Mutations in a minibinder against a RelE/StbE family toxin

A phenylalanine, the only aromatic residue at the binding site, lies among aliphatic and polar side chains on a largely helical face of the target. That target is a type II toxin-antitoxin mRNA interferase toxin of the RelE/StbE family from Eggerthellaceae, possibly one domain of the full protein. The binder is a 65-residue minibinder. Nothing here is measured: every structure and outcome is a computed prediction.

Target sequence: MEPLPSFVRDVKRLLKRHADIAKLNTVVNLIAENTTASTKTLEQRHNMHVLKGPWKGHRECHVCNAGDWLLIWVVDHGVAYLERTGSHDELFR

Starting binder: MQLNVRPDYDNGEIEEIFADYKEYARQLERAGRSVDEDAFEEFLALFPDLSPASRLLLRVLVKAQ

Predicted structure:
Amino acid sequence: MEPLPSFVRDVKRLLKRHADIAKLNTVVNLIAENTTASTKTLEQRHNMHVLKGPWKGHRECHVCNAGDWLLIWVVDHGVAYLERTGSHDELFR
Amino acid sequence: MQLNVRPDYDNGEIEEIFADYKEYARQLERAGRSVDEDAFEEFLALFPDLSPASRLLLRVLVKAQ
């Protein structure tokens, strides 16, 4: 699992804002587990889906059920590349 | 089979591990050695019970400095 530079910048911003990083960690651990059960949890509790258009083939989920906090990643050759995390406006401007 | 799983490290514990890494990196620099990705992975091997998210957060903190 590899953080892209854009993800590093997004997390640095979240840390400065004192975001509840434990919620992000929960989702990251589900992605890393990569089982049928963890995928179901991502789908059912975190609204995980595959994006269309410019982000075709990339995955998105909601870090928490309340609020506007997304995580975007792509899987390539068995490696999850974490791309972006933050509000819808921050990620899709 | 894993019957007892340690809860993941909290943010304070991660910050303490990151402070330990910074001291490790200073020791490498004083010894004239490169502080690179291999050095970071050698350090992380000292904490085999780190979750993937905890390892990722430490990597983010290193890249963000």

The starting binder makes contact mainly through helix 3. Its Pro52, Ala53, Leu56, Arg59, Val60 and Lys63 cover a mostly nonpolar target surface that includes Met1, Pro3, Phe7, Val8, Val11, Val28 and Ala32. Each design is compared with the parent sequence, meaning the best one so far. All mutations are in the binder.

Design 1. Asp8→Asn and Ala53→His are made together. Asp8, in a loop, hydrogen-bonds to target Asn29, while Ala53 in helix 3 rests against target Asn25 and Val28 and bonds to Asn29 through its backbone. The design scores below the parent sequence, and both mutations are dropped. The model cannot place this binder with confidence. Histidine may be too large for the space alanine occupies, but the lost charge at position 8 could also be responsible.

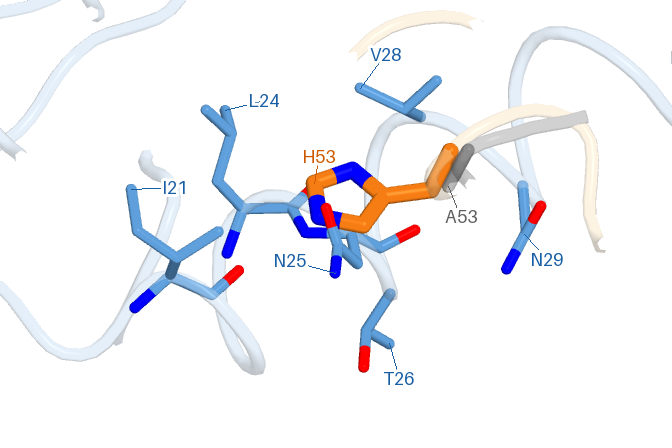
Ala53→His near target Asn25, Val28 and Asn29, with the designs superposed and the old side chain in gray, the new one in orange and target residues in blue. Each close-up shows one of several predicted models, with close polar atoms joined by dashes; the text follows the consensus of the predictions, so the two can differ.

Design 2. Glu15→Asn replaces a helix 1 residue that has no consistent contact with the target. The result scores far above the starting binder and becomes the parent sequence. Asn15 itself only grazes target Asp20, Ile21 and Ala22, but the whole binder shifts. Its Ile14 now lies against target Ala22 and Asn25, and its Asn11 hydrogen-bonds to target Thr26. The Asp8 bond to target Asn29 is lost, as are the contacts of Pro52 with target Ala32 and of Ala53 with target Asn25. Removing a negative charge that would sit near Asp20 plausibly lets helix 1 approach.

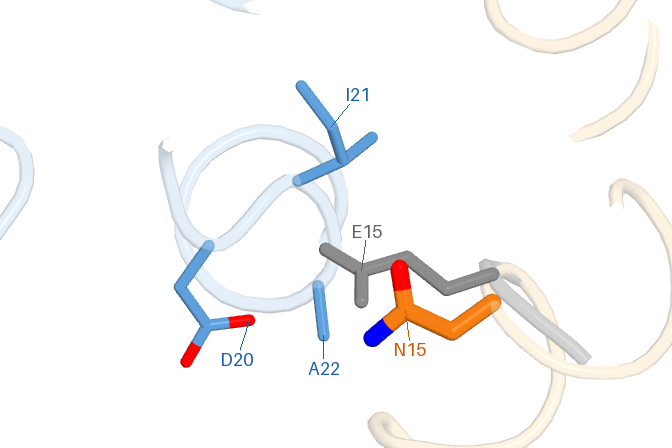
Glu15→Asn beside target Asp20, Ile21 and Ala22, with the designs superposed.

Design 3. Gly12→Trp puts a large ring at a loop position that just brushes target Ala22. This design scores about level with the parent sequence and is not kept. The tryptophan finds no lasting contact, so its nonpolar surface seems to contribute nothing to the interface.

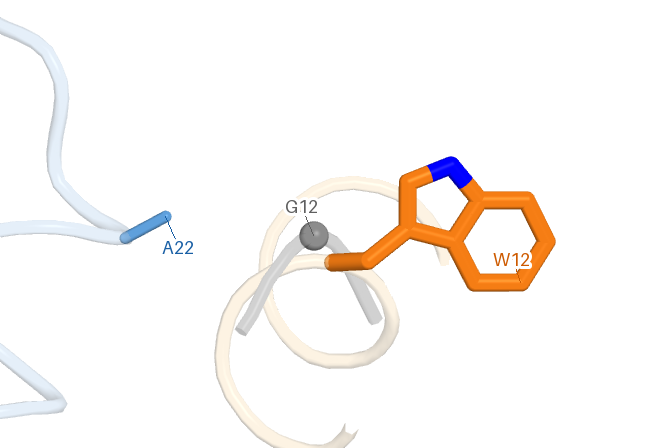
Gly12→Trp near target Ala22.

Design 4. Ile14→Met in helix 1 is paired with Leu57→Phe in helix 3. Ile14 touches target Ala22 and Asn25, and Leu57 touches target Phe7, Leu24 and Asn25. The pair scores above the parent sequence, and both mutations are carried forward. Met14 adds target Ile21 to its contacts, while Phe57 exchanges Phe7 for Ile21. Binder Asn15 now hydrogen-bonds to target Asp20 and the backbone of Ala22, although Asn11 loses target Thr26 and Ala53 leaves target Val28. A flexible chain and a flat ring closing around Ile21 may explain the gain, which cannot be assigned to either mutation alone.

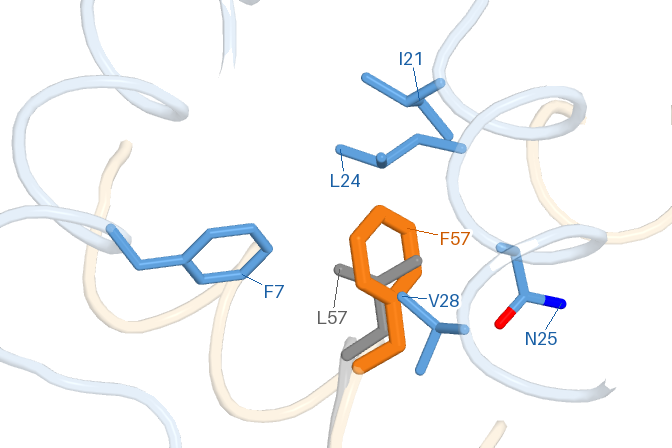
Leu57→Phe among target Phe7, Ile21, Leu24, Asn25 and Val28.

Design 5. Ser54→Ala removes a helix 3 hydroxyl that hydrogen-bonds to target Asn25 and Asn29. The design falls far below the parent sequence and is set aside. No reliable binding arrangement emerges. Serine is small enough to lie close to the target helix while bridging its amides, and alanine presumably leaves those polar groups covered but without their partner.

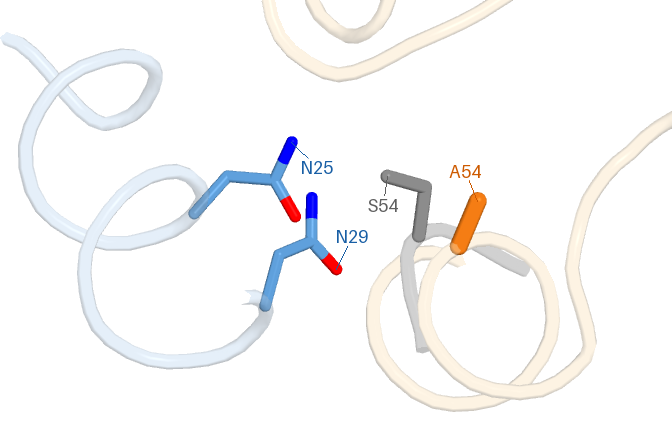
Ser54→Ala facing target Asn25 and Asn29.

Design 6. Asp49→Asn neutralizes a loop residue with no persistent target contact. Scoring above the parent sequence, this design takes its place. Asn49 also stays clear of the target. Elsewhere, binder Asn11 gains a backbone hydrogen bond to target Asn25 and a hydrogen bond to target Asn29. An indirect effect of charge or loop conformation is possible, but the contacts do not show how the mutation acts.

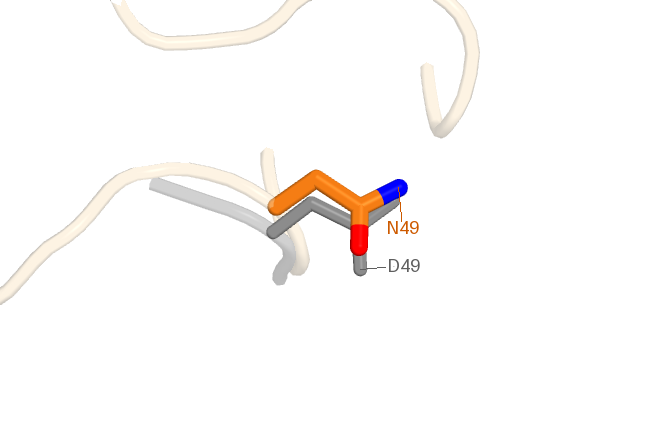
Asp49→Asn, with no target residue close enough to be drawn.

Design 7. Met14→Trp and Asn15→Phe make neighboring helix 1 positions aromatic. Met14 lies on target Ile21, Ala22 and Asn25, and Asn15 bonds to target Asp20 and the Ala22 backbone. Together they score far below the parent sequence, and neither is retained. Trp14 keeps the same partners, whereas Phe15 trades the hydrogen bonds for packing against target Leu15 and Ile21. Binder Asn11 moves from target Asn25 and Asn29 to Asp20 and the Ile21 backbone. Lost polar pairing and added bulk are both plausible causes.

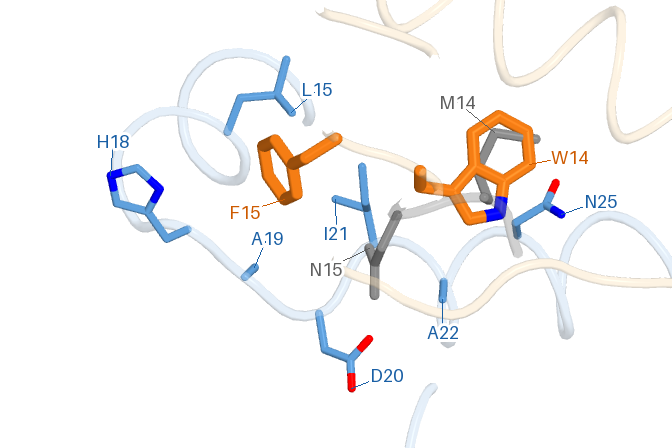
Met14→Trp and Asn15→Phe near target Leu15, Asp20, Ile21, Ala22 and Asn25.

Design 8. Phe18→Gln changes a helix 1 residue whose ring rests on target Leu15. The parent sequence stands, as this variant scores far below it. Gln18 hardly reaches the leucine, and binder Asn11 loses its bond to target Asn29. A polar amide is probably a poor cover for this nonpolar spot, and the ring may also help hold helix 1 in position.

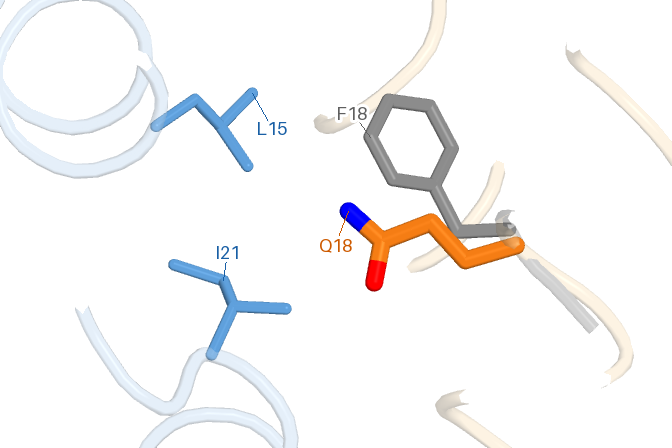
Phe18→Gln next to target Leu15 and Ile21.

Design 9. Ala53→Leu enlarges a helix 3 residue that now sits against target Asn29. It scores far below the parent sequence and is discarded. The binder's placement becomes uncertain. There is likely little room here, so a longer side chain would push helix 3 away from the target. This reading also fits the histidine in design 1, though that came with another mutation.

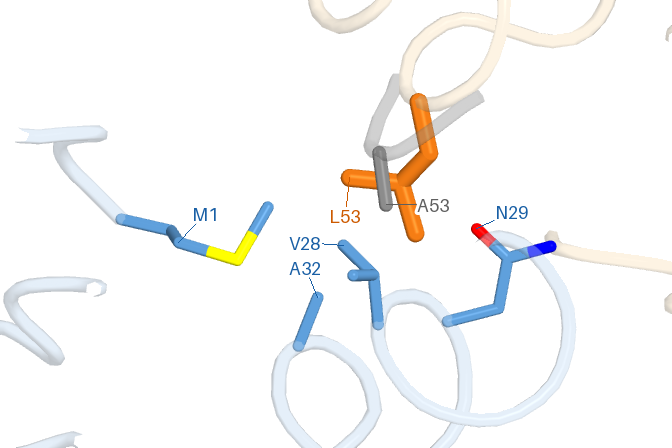
Ala53→Leu near target Met1, Val28, Asn29 and Ala32.

Design 10. Asn11→Ser and Asn15→Thr shorten two polar side chains. Asn11, in a loop, bonds to target Asn29 and through its backbone to Asn25, while Asn15 bonds to target Asp20 and the Ala22 backbone. The combination scores below the parent sequence and goes no further. Ser11 keeps only the backbone bond, and Thr15 merely skims target Asp20, Ile21 and Ala22. The hydroxyls seem to lack the reach of the amides, although the share of each mutation is unknown.

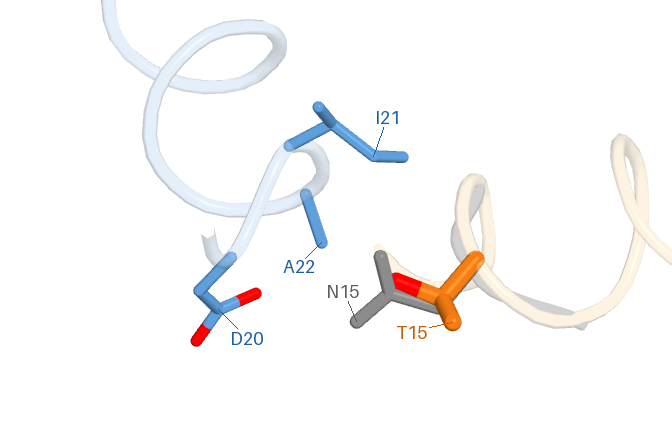
Asn15→Thr beside target Asp20, Ile21 and Ala22.

Design 11. Met14→Leu alters the helix 1 side chain that spans target Ile21, Ala22 and Asn25. The score is far below that of the parent sequence, so methionine stays. The complex is no longer modelled with confidence. Leucine is similarly nonpolar, which points to shape, but branching alone is no explanation because isoleucine packs here in design 2. Leucine's forked tip may fit poorly, though the contacts leave the cause open.

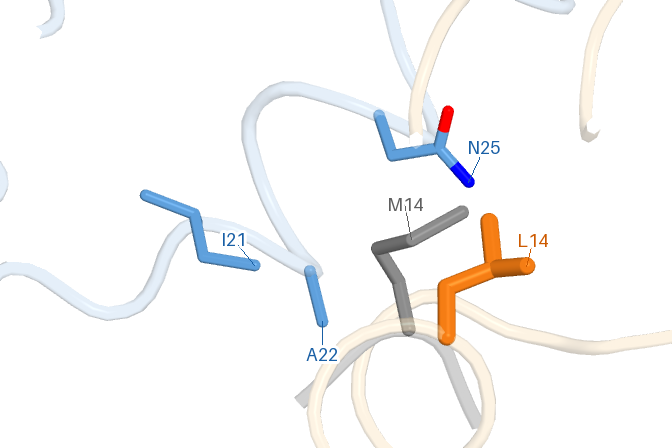
Met14→Leu at target Ile21, Ala22 and Asn25, with the designs superposed.

Design 12. Ala64→Gln lengthens a residue at the end of helix 3 that is tucked against target Val11 and Lys12. This design also scores far below the parent sequence and is not adopted. It yields no dependable model of the complex. The helices probably approach closely enough here to suit a methyl group, leaving a long polar chain nowhere to go.

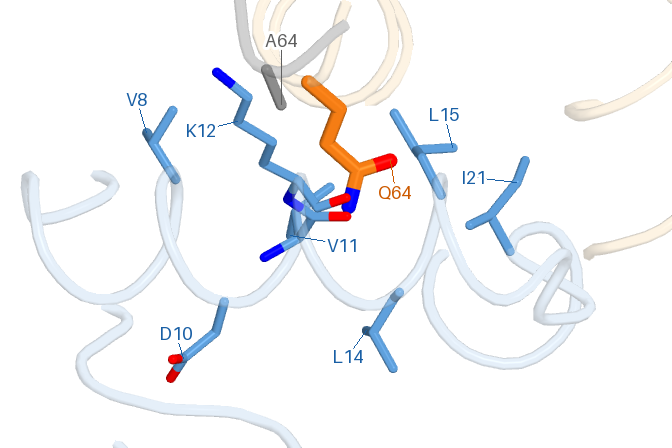
Ala64→Gln near target Val8, Val11, Lys12 and Leu15, with the designs superposed.

Design 13. Asn15→Ile, made alone, replaces the amide that bonds to target Asp20 and the Ala22 backbone. Asparagine is retained, since isoleucine scores far below the parent sequence. Ile15 lies against target Ile21 and Ala22 but has no side-chain group that can hydrogen-bond. Taken with the glutamate, phenylalanine and threonine at this position, the result suggests a need for a neutral hydrogen-bond donor of the right reach, for which nonpolar contact is no substitute.

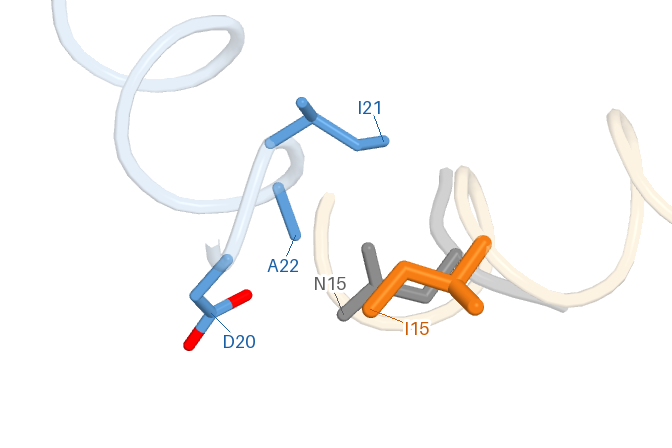
Asn15→Ile beside target Asp20, Ile21 and Ala22.

Design 14. Ser51→Gly removes a loop side chain that hydrogen-bonds to target Asn29. The design scores about the same as the parent sequence, which is kept. Gly51 makes no regular contact with the target. The lost bond appears dispensable, perhaps because binder Asn11 and Ser54 also serve Asn29. Beside design 5, this shows that serines bonded to the same target residue can differ greatly in predicted importance.

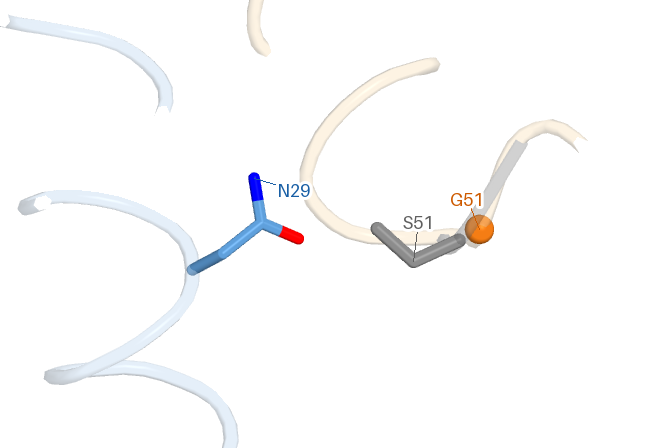
Ser51→Gly near target Asn29.

Design 15. Leu56→Ile and Lys63→Arg are conservative exchanges in helix 3. Leu56 covers target Met1 and Pro3, and Lys63 has only a glancing contact with target Val8. The outcome is essentially a tie, and the parent sequence is unchanged. Ile56 covers the same residues, and Arg63 is as marginal as the lysine. Each mutation preserves the character of its side chain, which probably accounts for the tolerance.

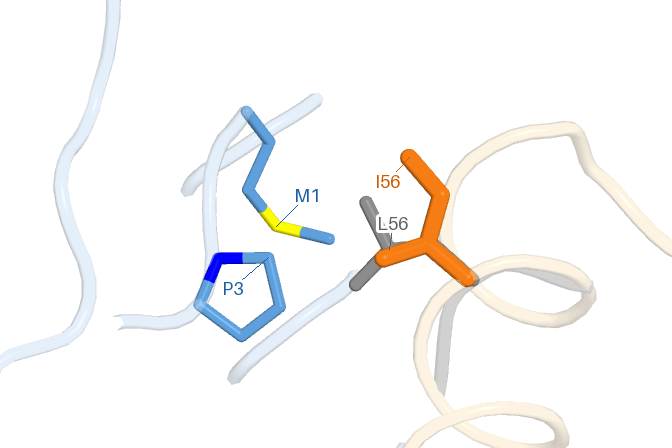
Leu56→Ile against target Met1 and Pro3.

Design 16. Leu56→His places an imidazole ring where leucine meets target Met1 and Pro3. The variant scores far below the parent sequence and is rejected. Its position on the target cannot be predicted with confidence. Because both leucine and isoleucine are accommodated, the methionine and proline appear to favor an aliphatic partner over a flat, polar ring.

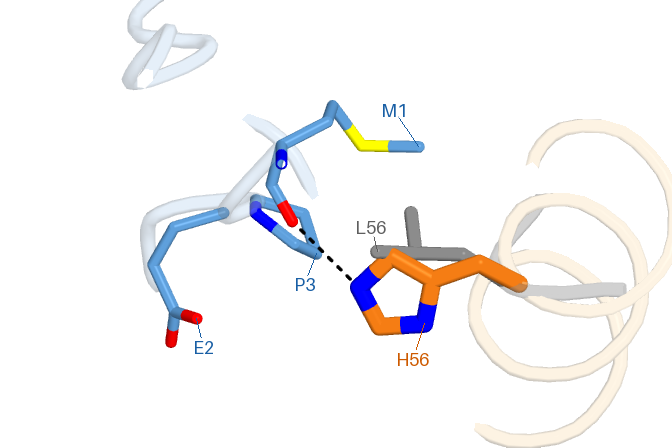
Leu56→His near target Met1, Glu2 and Pro3, with the parent leucine for comparison.

Design 17. Lys63→Met removes the charge from a helix 3 residue that only just reaches target Val8. It scores neither clearly above nor below the parent sequence and is not carried forward. Met63 does settle against Val8, but the added contact brings no evident benefit. The position probably lies at the rim of the interface, where lysine, arginine and methionine all serve.

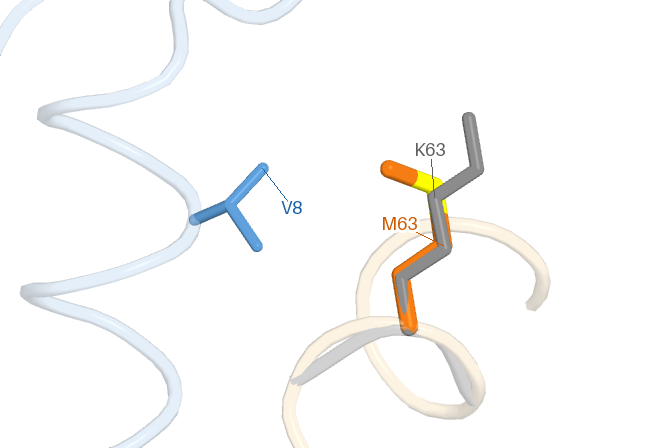
Lys63→Met beside target Val8.

The best binder overall is design 6, which carries Ile14→Met, Glu15→Asn, Asp49→Asn and Leu57→Phe. It scores far above the starting binder, and its interface is predicted with confidence.

Final binder: MQLNVRPDYDNGEMNEIFADYKEYARQLERAGRSVDEDAFEEFLALFPNLSPASRLFLRVLVKAQ

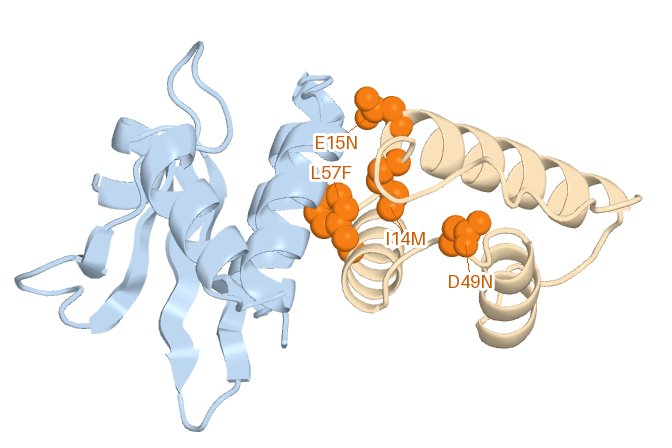
The final complex, with the target in pale blue, the binder in pale orange and side chains that differ from the start as orange spheres.

The predictions favor a binder that covers this target's nonpolar surface with both helix 1 and helix 3. Binder Met14 and Phe57 meet at target Ile21, Phe18 covers target Leu15, and an aliphatic residue at position 56 covers target Met1 and Pro3. Binder Val60, on target Pro3, Phe7, Val8 and Val11, and Leu61, on target Leu15 and Ile21, complete the patch, though neither is varied here. The favored polar groups are compact and neutral: Asn15 for target Asp20 and the Ala22 backbone, and Ser54 for target Asn25 and Asn29, with support from Asn11. Alanine is preferred at the close approaches of positions 53 and 64, and asparagine over aspartate at 49, while positions 12, 51 and 63 tolerate the changes tried.

The changes to avoid, on these predictions, are an acidic or nonpolar residue at binder position 15, leucine at 14, polar replacements at 18 or 56, added bulk at 53 or 64, and loss of the hydroxyl at 54.